Interviewer: The target is the toxin CcdB from an unclassified Xanthomonadales bacterium: MVIRRFDVYRNPEPRSTRSFPYLLVIQSELLDALPTVVVVPLVRTSMLGGRPAERLNPELIVDGEKVYMLTQQLGAVSIKSLTKYLSNLDAARDVITLALDFLFTGI

The starting antibody Fv is: VH: EVQLVQSGAEVKKPGESLKISCKASGYTFRSYLIGWVRQMPGKGLEWMGIIYMDDGNTRYSPSFQGQVTISADKSISTAYLQWSSLKASDTAMYYCARGRGELTIFAYWGQGTLVTVSS VL: DIQMTQSPSSLSASVGDRVTITCQASQDVSFFLNWYQQKPGKAPKLLIYDAEILATGVPSRFSGSGSGTDFTLTISSLQPEDIATYYCQQDYDDNSVTFGQGTKVEIK

Folding the sequences together gives this model.
């Protein structure tokens, strides 16, 4: 299985699936020898509890479904846990990259 | 626009072979699974199996394992359902359906292919 | 295999009525439960996925709820075009997809 940057997978953890239905891969596929991969939760509007911060938590469309990138809650998961591929968001790379830049640099 | 266009209705005799097709358009074919669903006359939906287009792996319902072959030709974005020897009990409507990626949430369906097997 | 049991098998209701269809899984399927509508002579159409999320273009009178083993599809105000058979389907198990037996909805 090859995990690509900006792939979206169904969240495999049952206890958090309602809160975070999807995981967005932000790690480069050039790092494919690592046993983990860095992901960002994608959340539905009802889980934000209000309006998102525009740059930090951009709106993304996953196979016709509106979600928000919860950039500040990024984390690592085992590559073996990512089995339910949904789509790839390379078309939104600029928006995703700006959110990551904002998280790490503030600009 | 996502479309699944199935091959036309078939009238066959028991013992004959058959291969029906499902041509996909409007999306990146290799990134999505295709499933096949049988509906016998007046009956409900029965999952037959799926094919993962990325690696060509198949999964079959236990009821259909060994009874049919699911395959694809990625070069023409087409999935297939095939019998080597039809039975009268194979008379049914057959649908192909595309998942949401590799999830078995069937968001798009073909129009169906009616297969009639009688002597 | 995960068995999906729908209730009722059929129902008749008047235009404007609230219609409720239930689906019970033989084991915990979390939120991985989808609903389909099949009008006579047509292919099935996805209505709801992940128990409660309306598919694109589905009217808001349709709603889904539940988790675990017990799920409900509700039509808040039945319309003539809602005459169909409704199926639940679990996608919890990677190797086994199962549909409920269907619920036929008719207008009185």
């Amino acid at each position: 299985m090859v995990i690509r940057r900006f792939d979206v997978y169904r969240n495999p953890e049952p206890r958090s699936t309602r809160s975070f239905p999807y995981l967005l891969v932000i790690q480069s596929e050039l790092l494919d020898a690592l046993p983990t991969v860095v992901v960002v939760p994608l959340v539905r509007t009802s889980m934000l509890g209000g309006r998102p911060a525009e740059r930090l938590n951009p709106e993304l469309i996953v196979d016709g479904e509106k979600v928000y990138m919860l950039t500040q809650q990024l984390g690592a998961v085992s590559i073996k846990s990512l089995t339910k591929y949904l789509s790839n968001l390379d078309a939104a790379r600029d928006v995703i990259t700006l959110a990551l830049d904002f998280l790490f640099t503030g600009i | 626009e996502v479309q699944l266009v199935q091959s036309g209705a078939e009238v066959k005799k028991p013992g004959e072979s058959l291969k029906i097709s499902c041509k996909a358009s409007g999306y990146t074919f290799r990134s999505y699974l295709i499933g096949w669903v049988r509906q016998m006359p007046g009956k409900g939906l029965e999952w037959m199996g799926i094919i993962y287009m990325d690696d060509g792996n198949t999964r079959y319902s236990p009821s259909f394992q060994g009874q049919v072959t699911i395959s694809a030709d990625k070069s023409i974005s087409t999935a297939y359902l095939q019998w080597s020897s039809l039975k009268a009990s194979d008379t049914a409507m057959y649908y192909c359906a595309r998942g949401r990626g590799e999830l078995t949430i069937f968001a798009y369906w073909g129009q169906g292919t009616l297969v009639t097997v009688s002597s | 295999d995960i068995q999906m049991t729908q209730s009722p098998s059929s129902l008749s209701a008047s235009v404007g009525d609230r219609v409720t269809i239930t689906c019970q899984a033989s084991q915990d399927v979390s939120f991985f439960l989808n609903w389909y509508q099949q009008k006579p002579g047509k292919a099935p159409k996805l209505l709801i996925y992940d128990a409660e999320i309306l598919a694109t273009g589905v009217p808001s009178r349709f709603s889904g709820s539940g988790s675990g083993t017990d799920f409900t599809l509700t039509i808040s105000s039945l319309q003539p075009e809602d005459i169909a058979t409704y199926y639940c389907q679990q996608d919890y198990d990677d190797n086994s997809v199962t549909f409920g037996q269907g619920t036929k909805v008719e207008i009185k």

Where do they meet?

Designer: On a patch of strands and loops rich in charged side chains, including target R10, R44, D63, E65 and the stretch from K84 to L86. Binder residues carry H: or L: for the heavy or light chain, target residues have no prefix, and numbering is sequential along each chain. All structures and binding effects here are computed, with none measured in a laboratory.

Interviewer: What does H:L103→P + H:I105→A do in CDR-H3?

Designer: It is predicted to diminish binding sharply. Originally H:L103 rests against R10, K84 and L86, while H:I105 only grazes R10. The mutant has no reliable placement on the target. Proline may distort the loop, but the pair cannot be separated.

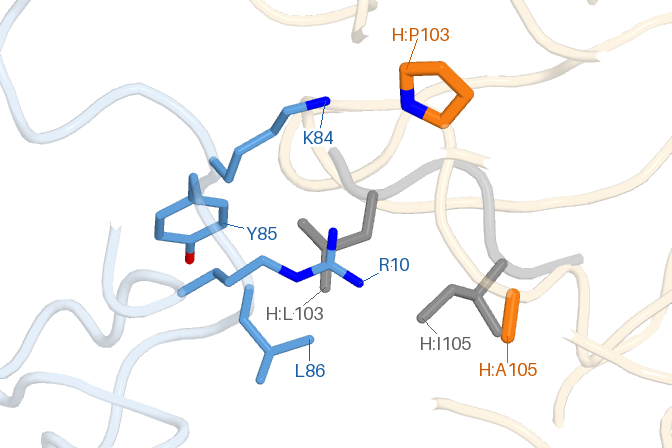
H:L103→P + H:I105→A is overlaid on the earlier pose near R10, K84 and L86, with old side chains gray, new ones orange and target residues blue. In every panel, a dashed line is a polar contact in that particular model; only those that persist from model to model count as bonds in the text.

Interviewer: And H:D54→H, in CDR-H2?

Designer: That is computed to be favorable, and it becomes the best design so far. The aspartate has no lasting contact, whereas histidine lies against M1. Its ring probably suits a nonpolar methionine better than a carboxylate does.

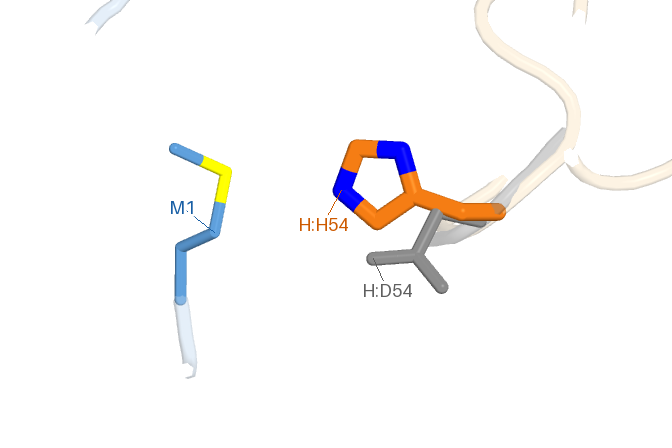
H:D54→H is shown beside target M1.

Interviewer: What about H:S31→G in CDR-H1?

Designer: It is superior by the score, so it is kept along with H:H54. Serine brushes Y85, and glycine only brushes M1 and Y85. The gains are next door: H:F29 now meets S87 and N88, and H:R30 meets M1. Glycine's flexibility may let the loop settle closer.

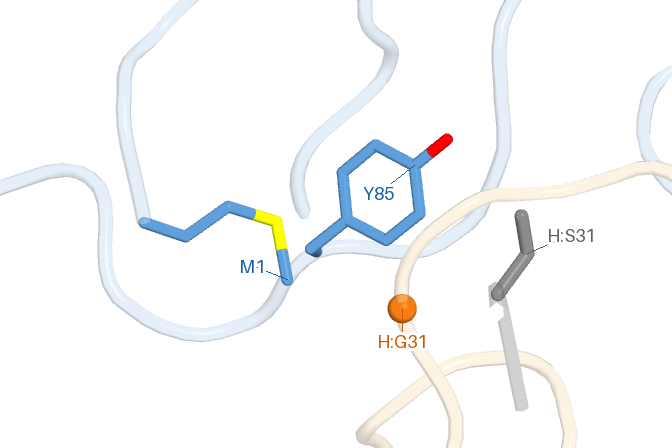
H:S31→G is shown with target M1 and Y85.

Interviewer: How does L:I53→V fare in CDR-L2?

Designer: Predicted binding is essentially unchanged, so isoleucine stays. Both side chains lean on R44, suggesting that the extra carbon adds little.

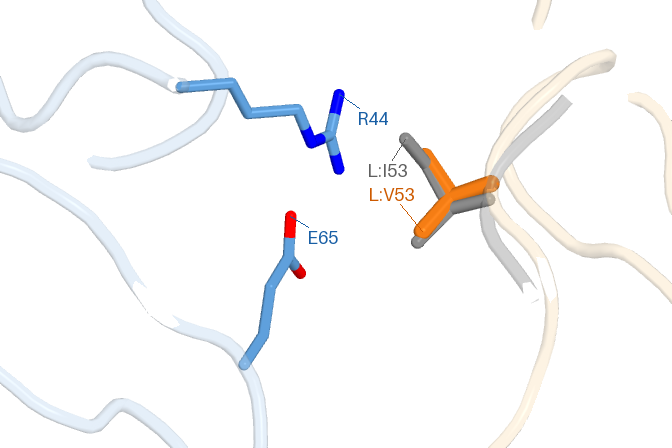
L:I53→V is shown near target R44 and E65.

Interviewer: Back in CDR-H3, what comes of H:L103→I?

Designer: It is about level with the best design so far, and leucine remains. Isoleucine covers the same R10, K84 and L86. This spot, apparently formed by a leucine and the hydrocarbon stems of charged residues, accepts either branching pattern.

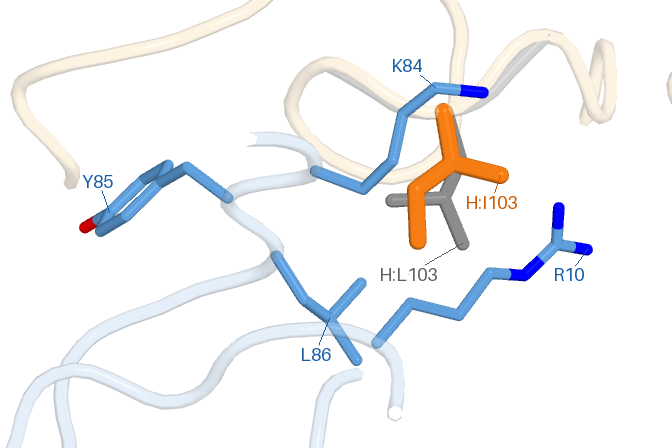
H:L103→I is shown among target R10, K84, Y85 and L86.

Interviewer: What happens with L:F32→P in CDR-L1?

Designer: The score hardly moves, and the mutation is left behind. Phenylalanine lies against R10 and T17, while proline just skims R10, and H:F29 loses N88. However, L:S30 hydrogen-bonds to the backbone of P14, and both it and L:Y92 nestle against that residue, which may compensate.

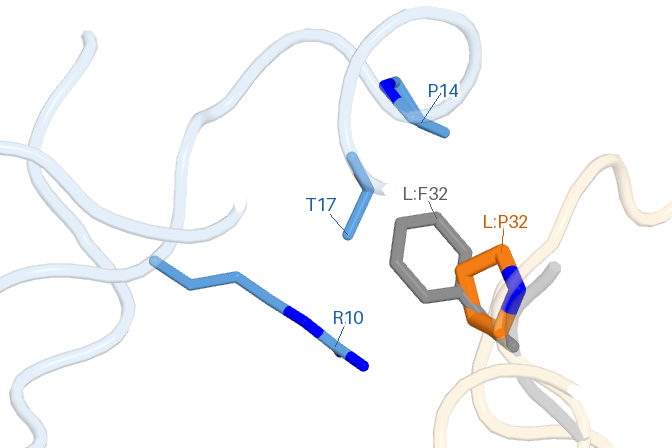
L:F32→P is shown with target R10, P14 and T17.

Interviewer: Take H:R30→Y + H:G101→T, in CDR-H1 and CDR-H3.

Designer: This design is far inferior by the score. H:R30 contacts M1, R4 and Y85, hydrogen-bonds to the V2 backbone and forms a salt bridge with D7, despite the nearby positive R4. H:G101 lightly touches Y85 and L86. The mutant yields no dependable pose. Tyrosine cannot supply the salt bridge and threonine may crowd the loop, though either could be responsible.

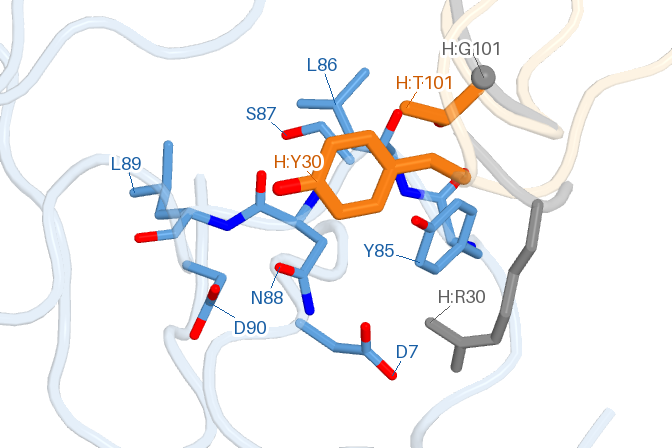
H:R30→Y + H:G101→T is overlaid on the earlier pose near target D7, Y85, L86 and N88.

Interviewer: And H:Y52→T + L:S30→R, in CDR-H2 and CDR-L1?

Designer: Together they are computed to be neutral, and neither is kept. H:Y52 has only a faint contact with K84, which threonine gives up. L:S30 grazes P14 and T17, while arginine sits more firmly on P14. Both positions look peripheral, although opposing effects could cancel.

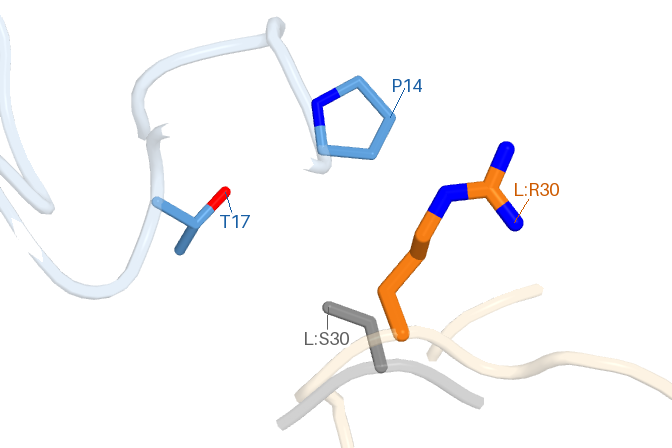
L:S30→R is shown beside target P14 and T17.

Interviewer: What is the result of H:G31→E + L:I53→L?

Designer: It is computed to be strongly unfavorable. Leucine still touches R44, and hydrogen bonds appear from H:E31 to Y85, H:Y32 to D63 and the L:D91 backbone to R10. Yet H:F29 loses S87 and N88, and H:R30 loses M1, the very contacts that arrive with glycine. I suspect glutamate displaces the loop, though leucine's share is unknown.

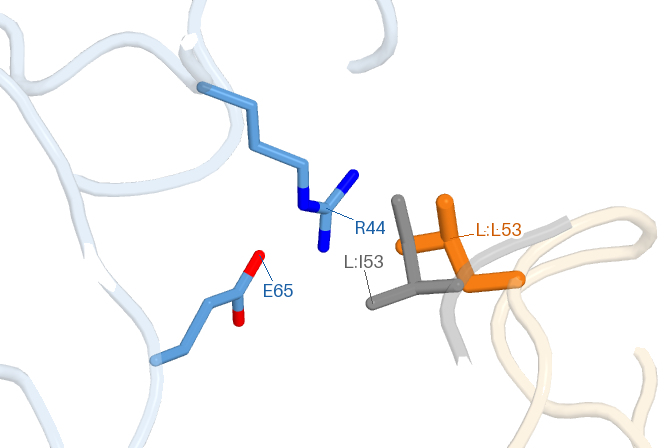
L:I53→L is shown near target R44 and E65.

Interviewer: What about H:R30→S alone?

Designer: The model predicts that it diminishes binding. Serine holds no stable contact, so the D7 salt bridge, the V2 hydrogen bond and the packing all go, and H:F29 leaves S87 and N88. Arginine's reach and charge appear to anchor this loop.

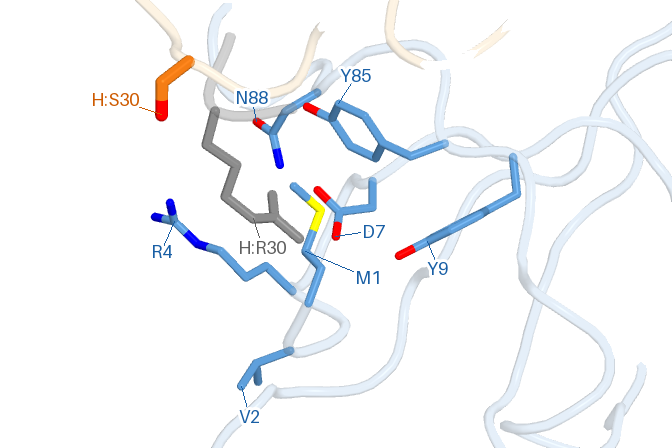
H:R30→S is shown with target M1, V2, R4, D7 and Y85.

Interviewer: How does H:F29→S + L:F32→D compare?

Designer: The pair is predicted to boost binding and joins H:G31 and H:H54 in the best design so far. H:S29 trades phenylalanine's packing on Y85, S87 and N88 for a hydrogen bond to the L86 backbone. L:D32 trades packing on R10 and T17 for a salt bridge with R10, while L:D91 loses its own bridge to that arginine. Both new side chains find polar partners, but neither can be credited alone.

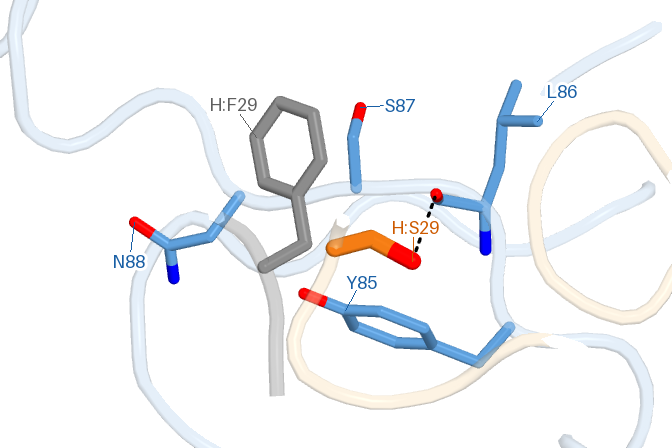
H:F29→S is shown along target Y85, L86, S87 and N88.

Interviewer: From there, what does H:S29→L + L:D50→W do?

Designer: It comes out inferior by the score. H:L29 touches S87 but lacks the L86 hydrogen bond. In CDR-L2, L:W50 lies against R10, P21 and Y22, giving up the aspartate's salt bridges with R10 and R44. H:R100 also loses its hydrogen bond to the V62 backbone, and framework residue L:Y49 its packing on E65. Added bulk seems a poor exchange for these polar interactions.

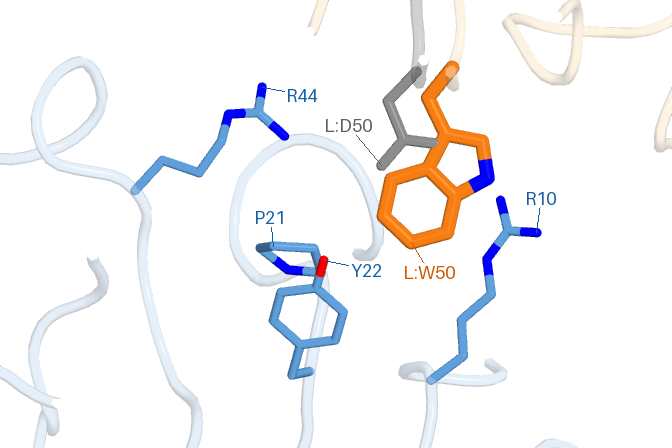
L:D50→W is shown among target R10, P21, Y22 and R44.

Interviewer: And H:R30→M + H:L103→W?

Designer: Predicted binding diminishes greatly. Methionine merely skims M1, R4 and Y85, without arginine's salt bridge or hydrogen bonds. Tryptophan keeps leucine's partners, adds Y22 and hydrogen-bonds to the backbone of K84 and Y85, but L:D50 loses its bridge to R10. Losing H:R30 plausibly explains part of the drop, given the serine result, and the large ring may also disturb R10.

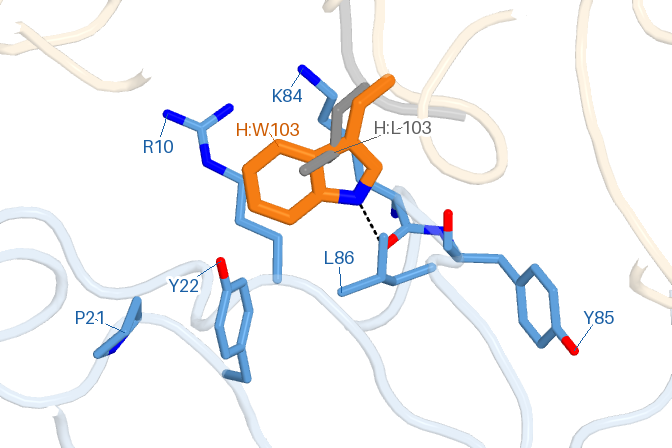
H:L103→W is shown with target R10, Y22, K84, Y85 and L86.

Interviewer: What follows from H:R100→E + L:D94→Y, in CDR-H3 and CDR-L3?

Designer: The combination is computed to be highly unfavorable. H:R100 forms salt bridges with D63 and E65 and hydrogen-bonds to Y22 and the V62 backbone, while L:D94 pairs with K84. No trustworthy pose emerges for the mutant. Glutamate would face negative charges and tyrosine cannot neutralize the lysine, so both may contribute.

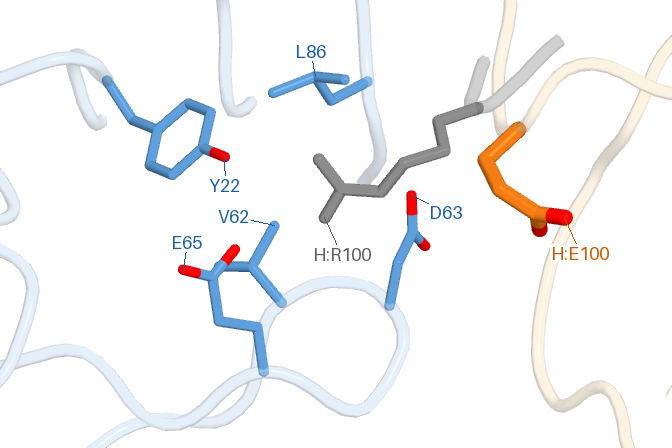
H:R100→E is shown with target Y22, V62, D63 and E65.

Interviewer: What about L:D32→H?

Designer: It makes no appreciable difference to the score, so aspartate stays. Histidine replaces the R10 salt bridge with a hydrogen bond and packing, while L:D91 regains its bridge and adds a backbone hydrogen bond to R10. That arginine seems able to take its acidic partner from either position.

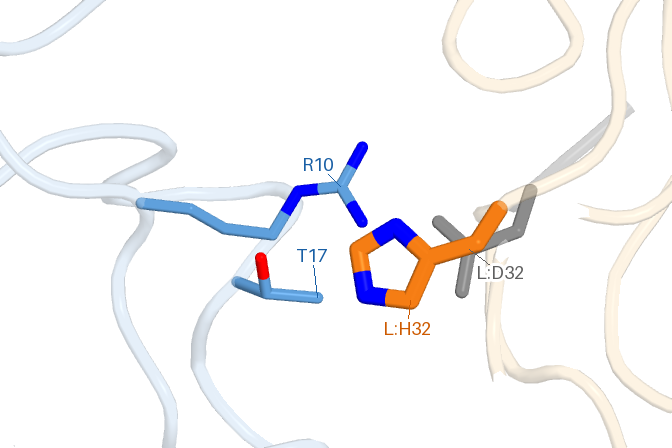
L:D32→H is shown beside target R10 and T17.

Interviewer: Which design is best overall?

Designer: The one carrying H:F29→S + H:S31→G + H:D54→H + L:F32→D. It is far superior to the start by the score, and its interface is predicted with confidence.

Its sequence is: VH: EVQLVQSGAEVKKPGESLKISCKASGYTSRGYLIGWVRQMPGKGLEWMGIIYMHDGNTRYSPSFQGQVTISADKSISTAYLQWSSLKASDTAMYYCARGRGELTIFAYWGQGTLVTVSS VL: DIQMTQSPSSLSASVGDRVTITCQASQDVSFDLNWYQQKPGKAPKLLIYDAEILATGVPSRFSGSGSGTDFTLTISSLQPEDIATYYCQQDYDDNSVTFGQGTKVEIK

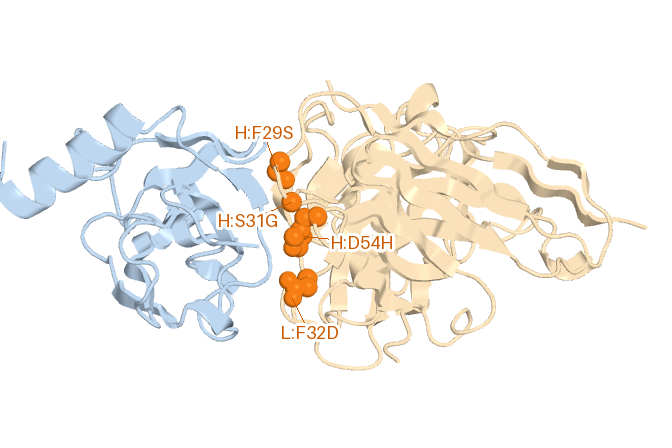
The final complex shows the target in pale blue, the binder in pale orange and side chains that differ from the start as orange spheres.

Interviewer: So what does this target want from a binder?

Designer: The predictions favor matched charges around a modest hydrophobic contact. Arginine belongs at H:30, reaching D7 and V2, and probably at H:100, facing D63 and E65. Acidic light-chain residues answer the target's positive ones: L:D50 with R10 and R44, L:D94 with K84, and L:E52 with R18, although that last position is never varied. Leucine or isoleucine suits H:103, and the neighboring H:E102 pairs backbone to backbone with Y85.

They also favor glycine at H:31 and histidine at H:54 near M1. Serine at H:29 is supported only through paired changes, while L:32 tolerates several side chains and L:53 accepts isoleucine or valine.

The clearest thing to avoid is removing H:R30. Paired mutations also caution against reversing the charge at H:100, proline or tryptophan at H:103, tryptophan at L:50 and glutamate at H:31. New contacts do not ensure better predicted binding when established ones are lost nearby.